Interviewer: The site on this STAS domain-containing protein from Gemmatimonadota mixes exposed hydrophobic side chains with arginines and lysine. How does a helical minibinder cover the greasy part while accommodating the charges?

The target sequence is: MSSIAVVEAPVPSLVAPFRLTSDHRLDFRRASLEALAAAAQAGEPAVSIDLTRTIELDASGLGVLVLLQKRARERGLRTRLVNPARAVREMLQLTRLDSLFELVTLE

The starting binder is: MSENESNEVDIQILEILESMGEILTSKEGKNLSKKKKKMIFDILYWILAELKDMLNTEETEKQEKKTTIEELIEMMHEYKKEALQ

In silico complex, binder last:
């Protein structure tokens, strides 16, 4: 009988697509706000967006993330970005938007 | 979160956007490449556009807050012209 290690990777509120670009902005916005509503109804302290597989994120995608953060704060939730690529982190730092999000790296 | 004040437009976000616009037109901004400046301004414009769209479509807001966002968009446009000449 092997010992089962408890994996503490929380289930994200939403798994982001490979490309967060203008072509998918409205779909992502809808899904993000739905994920926020579900997290809030479940009493979770944060809405979590899993960026592990996201290879491209442009300005329009960042705009949706900021909108999501504003809506989450209105409901008392933090916004967690899981495994953001280095380029995403750099964009957030350059715009000083990194203070709006909880940036988490999971291995 | 300040619920007793009208914060339908997030003051923290607006302060960050205002600060970034000032930095990009300052001496600090001269060290950034033109390509990076354009990327940053695109991000700022999209953020403001999303906030404005939110006020128009999902939350009916007082005209004052919508005007504040519109003023920031105009300021970002002027900062962009100055920084990217």
């Amino acid at each position: 009988m092997s010992s089962i290690a408890v994996v503490e990777a929380p289930v994200p509120s939403l798994v982001a697509p490979f490309r967060l670009t203008s072509d998918h902005r409205l779909d992502f916005r809808r899904a993000s706000l739905e994920a926020l509503a579900a997290a809030a109804q479940a009493g979770e302290p944060a809405v979590s967006i899993d960026l592990t597989r996201t290879i491209e994120l442009d300005a329009s995608g960042l705009g949706v993330l900021v909108l999501l953060q504003k809506r989450a704060r209105e409901r008392g939730l933090r916004t967690r970005l899981v495994n953001p690529a280095r380029a995403v982190r750099e964009m957030l730092q350059l715009t000083r938007l990194d203070s709006l999000f909880e940036l988490v790296t999971l291995e | 979160m300040s619920e007793n004040e009208s914060n339908e437009v997030d003051i923290q976000i607006l302060e960050i956007l205002e600060s970034m616009g000032e930095i990009l037109t300052s001496k600090e901004g001269k060290n950034l490449s033109k390509k990076k400046k354009k990327m940053i301004f695109d991000i700022l414009y999209w953020i403001l556009a999303e906030l404005k769209d939110m006020l128009n479509t999902e939350e009916t807001e007082k005209q004052e807050k919508k005007t504040t966002i519109e003023e920031l968009i105009e300021m970002m446009h002027e900062y962009k012209k100055e920084a990217l000449q």

Designer: It lays its first and third helices across the site. All structures here are computed, and every verdict on binding comes from scoring them, not from measurement. Each mutant is compared with the parent, the best design so far.

Interviewer: What does I to V at binder position 43 do?

Designer: It is predicted to improve binding, and becomes the parent. In the third helix, valine keeps isoleucine's contacts with target A59 and L62 but trades M91 for T95, while binder M39 gains target L94. The smaller side chain may let the helix settle more snugly.

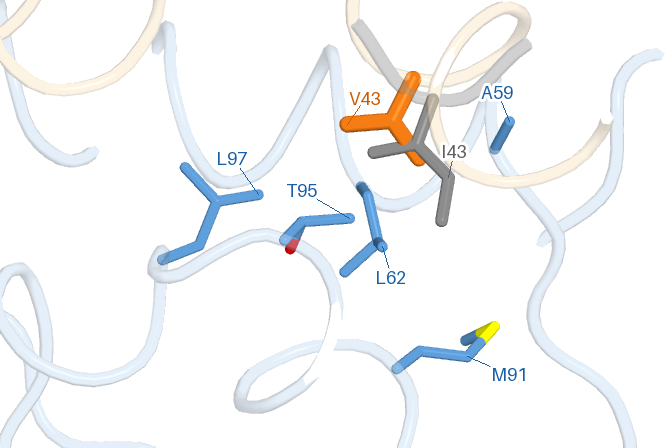
I to V at position 43 beside target A59, L62, M91 and T95, with the old side chain gray, the new orange and target residues blue. Dashes in these pictures mark polar contacts in a single prediction; a bond that most other predictions lack is treated as absent in the text.

Interviewer: And M to D at position 54?

Designer: Predicted affinity is essentially unchanged, so the parent stays. Methionine lies against target L67, K70 and R71. Aspartate keeps L67 and forms salt bridges with R29 and R71, but binder D53 loses its bridge to R29. Gains and losses may cancel.

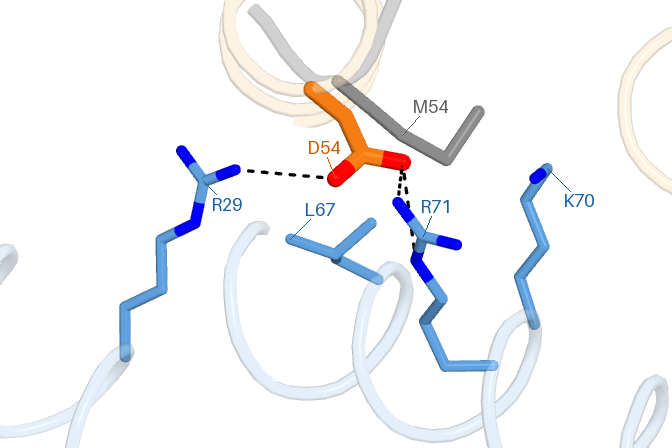
M to D at position 54, with target R29, L67, K70 and R71.

Interviewer: What about L to Q at position 32 with M to F at 54?

Designer: The modelled interface deteriorates. The binder's loop residue 32 largely lets go of target L94, and F54 keeps L67 and R71 but loses K70. Binder S19 also loses its hydrogen bond to target R96. Either substitution could be responsible.

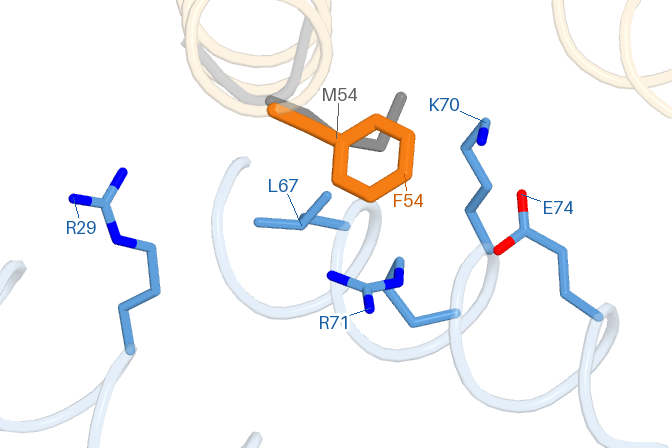
M to F at position 54, with target L67, K70 and R71.

Interviewer: Take I to R at position 16, V to R at 43 and E to K at 50.

Designer: That is predicted to be severely damaging. No reliable bound arrangement emerges. In the parent, I16 and V43 cover hydrophobic patches, and E50 pairs with target R25 and R29. Burying charges and facing arginines with lysine are both plausible costs.

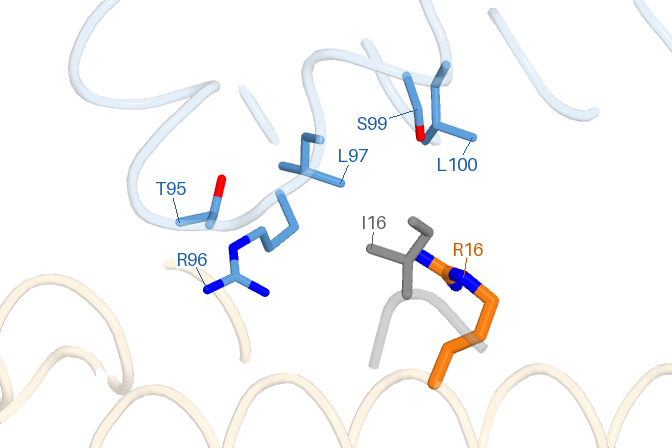
I to R at position 16, overlaid on the parent's pose, near target R96, L97 and L100.

Interviewer: How about D to E at position 10, E to R at 28 and D to F at 53?

Designer: They are expected to reduce affinity. D10, in the first helix, bridges to target K70 and R73, whereas E10 holds no stable contact. F53 replaces a salt bridge to target R29 with packing, and residue 28 stays off the interface. The lost charge pairs may contribute.

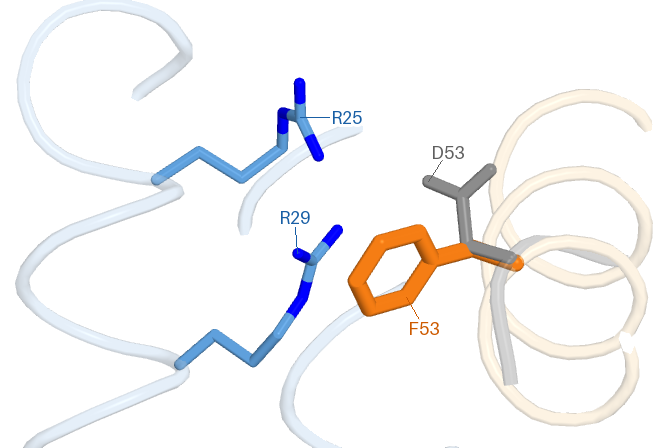
D to F at position 53, with target R25 and R29.

Interviewer: Suppose we combine D to T at position 10, S to Q at 19 and M to D at 54.

Designer: The modelled interface improves, and all three are carried forward. D54 now bridges to target K70 and R71. T10 only grazes K70, and Q19 gives up serine's hydrogen bond to R96. Since D54 alone makes no predicted difference, one or both companions seem to matter, though their weaker contacts don't show why.

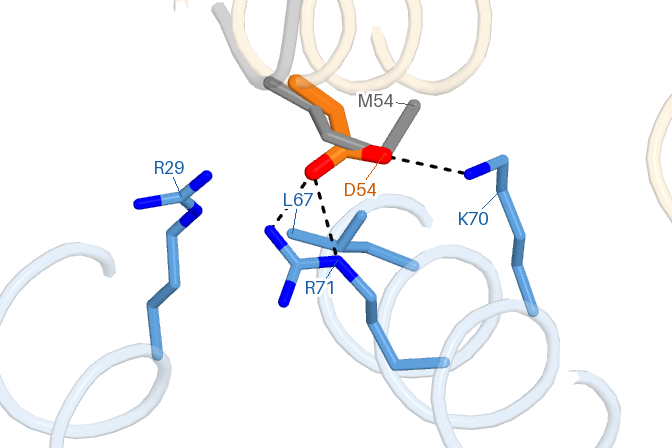
M to D at position 54, with target R29, L67, K70 and R71.

Interviewer: What follows from I to L at position 16 and K to R at 36?

Designer: The pair is predicted to be tolerated, without displacing the parent. I16 touches target R96, L97 and L100, while leucine retains only L100. Residue 36 rests on target L94 either way. New contacts, including binder I40 with target T95, may compensate.

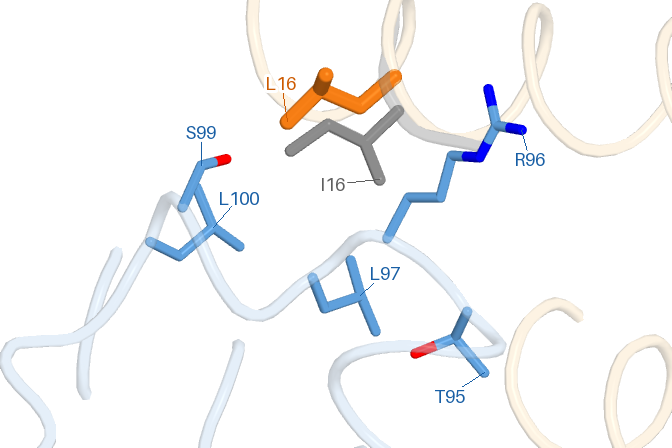
I to L at position 16, with target R96, L97 and L100.

Interviewer: And M to F at position 20 with D to P at 42?

Designer: This mutant is predicted to impair binding greatly. F20 keeps methionine's contacts with target T95 and L97, and residue 42 only brushes A59 in either form. Proline lacks the backbone hydrogen a helix needs, so I suspect distortion of the third helix, but phenylalanine's bulk could also contribute.

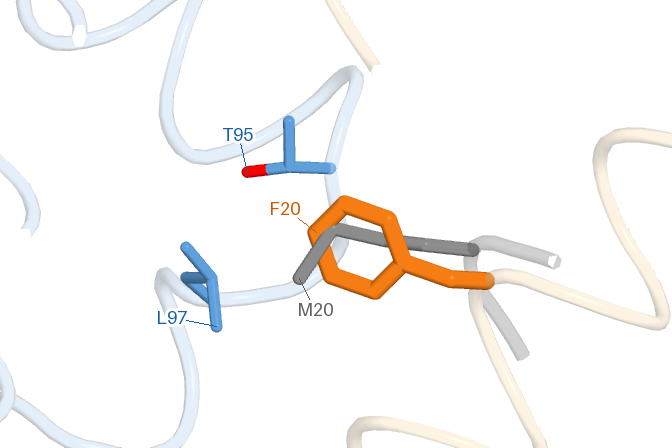
M to F at position 20, with target T95 and L97.

Interviewer: Consider I to V at position 47, D to E at 53 and T to E at 57.

Designer: Together they are expected to enhance affinity, giving a new parent. V47 keeps target V66 but releases L97. Positions 53 and 57 have no lasting contacts beforehand; now E53 bridges to target R25, and E57 to R29 and R71. Glutamate's reach plausibly suits this basic rim, although no substitution is isolated.

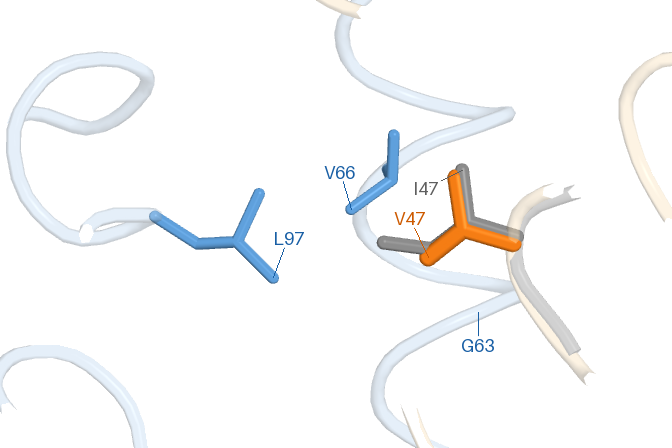
I to V at position 47, with target G63, V66 and L97.

Interviewer: What happens with I to Q at position 23, V to T at 47 and E to N at 50?

Designer: The modelled interface deteriorates sharply. Neutral N50 hydrogen-bonds to target R25, but loses glutamate's salt bridges and its packing on G63 and V64. T47 brings a hydroxyl against hydrophobic target V66, and Q23 loosens isoleucine's contact with R96. Each could cost something.

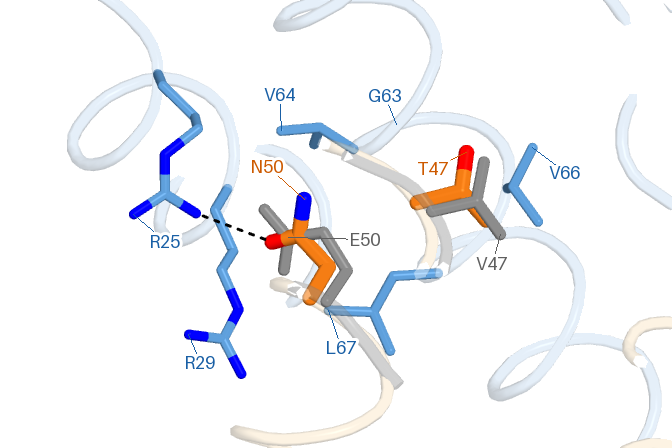
E to N at position 50 and V to T at 47, with target R25, R29, V66 and L67.

Interviewer: Next, K to R at position 36, E to W at 50 and D to W at 54?

Designer: A large reduction in affinity is expected, and the binder cannot be placed with confidence. R36 appears in a tolerated mutant, so suspicion falls on the tryptophans. They remove acids that pair with target R25, R29, K70 and R71, and may crowd L67.

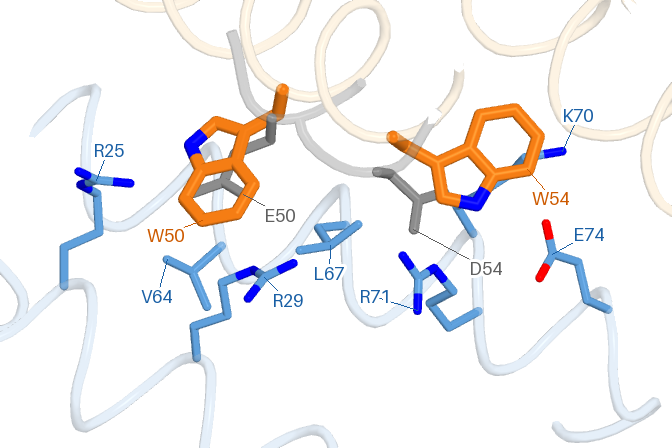
E to W at position 50 and D to W at 54, with target R25, R29, L67, K70 and R71.

Interviewer: And I to D at position 16 with E to L at 50?

Designer: These are predicted to be highly damaging. D16 scarcely reaches target L100 and abandons R96 and L97. L50 still packs against target R25, G63 and V64, but cannot form salt bridges. Both probably mismatch their surroundings, with charge at a greasy patch and grease beside arginines.

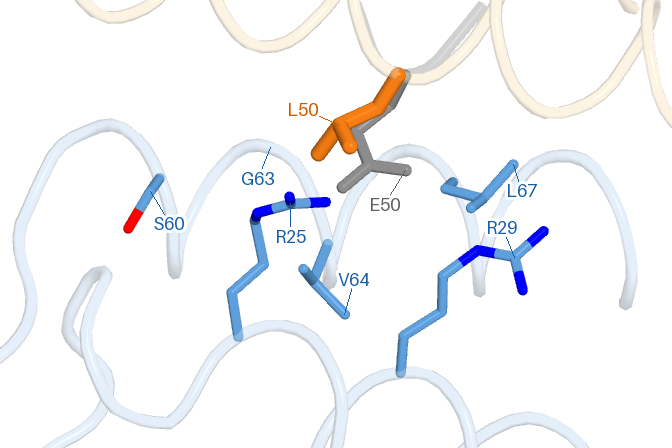
E to L at position 50, with target R25, R29, G63 and V64.

Interviewer: What of E to K at position 58 and H to K at 77?

Designer: They are predicted to be advantageous, and both join the parent. E58 has no persistent contact by this stage, whereas K58 bridges to target E74, despite lying near positive K70 and R71. It may also offset the repulsion between binder D54 and target E74. Residue 77 stays off the interface, though an indirect contribution is possible.

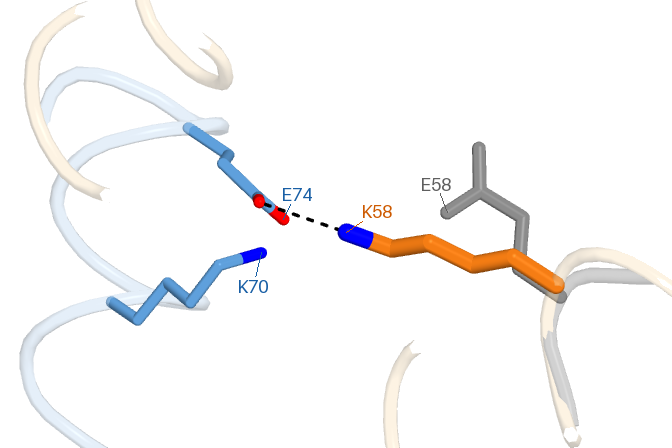
E to K at position 58, with target K70 and E74.

Interviewer: How do V to L at position 9 and Q to P at 63 fare?

Designer: Predicted binding is much impaired. L9 keeps valine's contact with target R73 but loses K70, and binder E5 loses its bridge to R73. Residue 63 doesn't engage the target, yet proline there could disrupt the third helix.

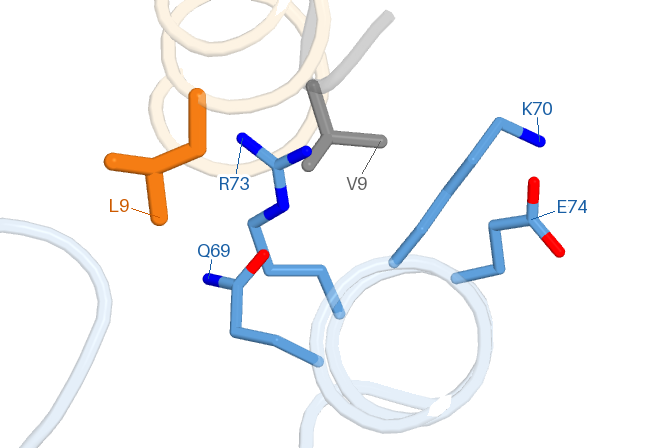
V to L at position 9, with target K70, R73 and E74.

Interviewer: And L to I at position 55 with E to A at 61?

Designer: The modelled interface is about as good as before, so the parent remains. Neither third-helix position holds a contact with the target, before or after, which fits the lack of effect.

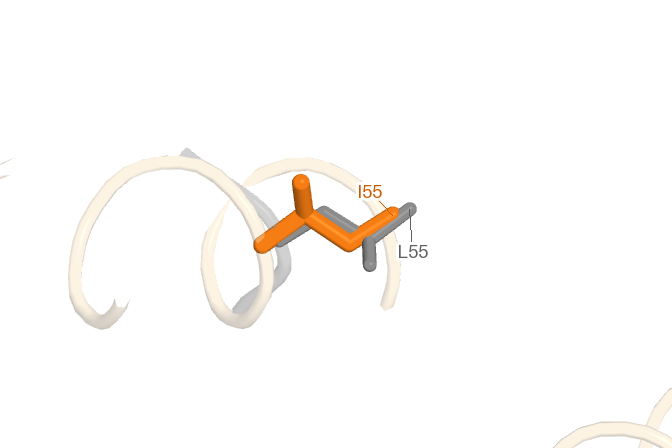
L to I at position 55, with no target residue near enough to show.

Interviewer: What about E to L at position 5, V to L at 9 and I to F at 23?

Designer: They are predicted to be tolerated, with no gain, so the parent is kept. L5 trades the bridge to target R73 for packing on E74, L9 touches K70, R73 and E74, and F23 drifts from R96. New hydrogen bonds from binder S6 and T10 to target K70 may compensate. Since L9 is accommodated here, proline is the likelier cause of the earlier drop.

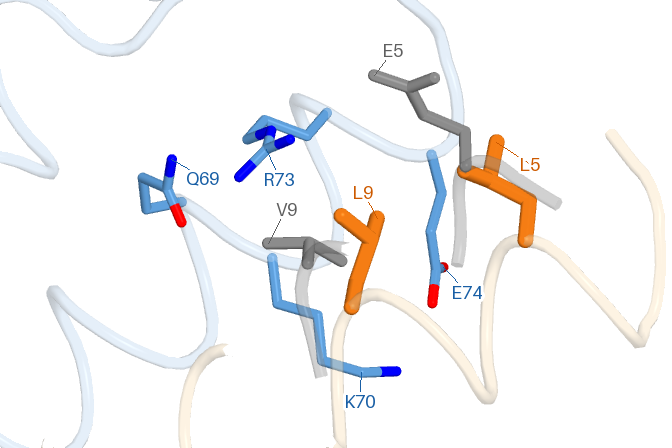
V to L at position 9 and E to L at 5, with target K70, R73 and E74.

Interviewer: Which design is best overall?

Designer: The parent that gains K58 and K77, which also carries T10, Q19, V43, V47, E53, D54 and E57. Its interface is confidently modelled, and its predicted binding is far better than the starting binder's.

Its sequence is: MSENESNEVTIQILEILEQMGEILTSKEGKNLSKKKKKMIFDVLYWVLAELKEDLNEKETEKQEKKTTIEELIEMMKEYKKEALQ

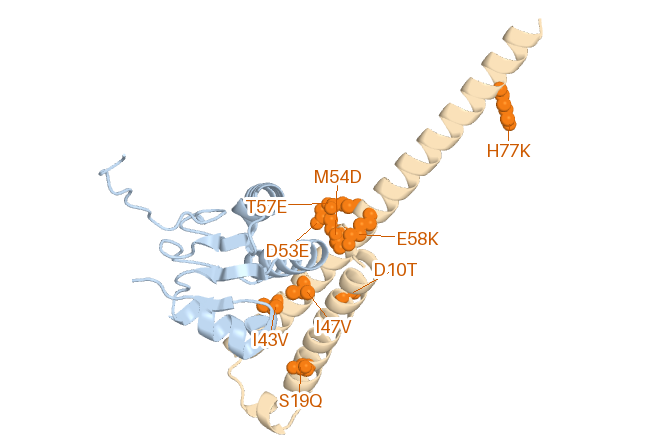
The whole final complex, with the target pale blue, the binder pale orange and side chains that differ from the start as orange spheres.

Interviewer: So what does this target want from a binder?

Designer: The predictions favor a hydrophobic center with a charged rim. Binder I13, I16 and M20 cover target V66, T95, L97 and L100, while compact valines at 43 and 47 meet A59, L62, T95 and V66. Binder M39 and I40 lie on target L94, and W46 on R25, A59 and S60, though these go unvaried.

At the rim, they favor acids at binder positions 50, 53, 54 and 57, facing target R25, R29, K70 and R71, and lysine at 58 toward target E74. Every mutant replacing E50 is predicted to fare far worse, although each carries other substitutions. With the same caveat, they argue against charges at 16 or 43, large aromatics in place of the rim acids, and proline within the third helix.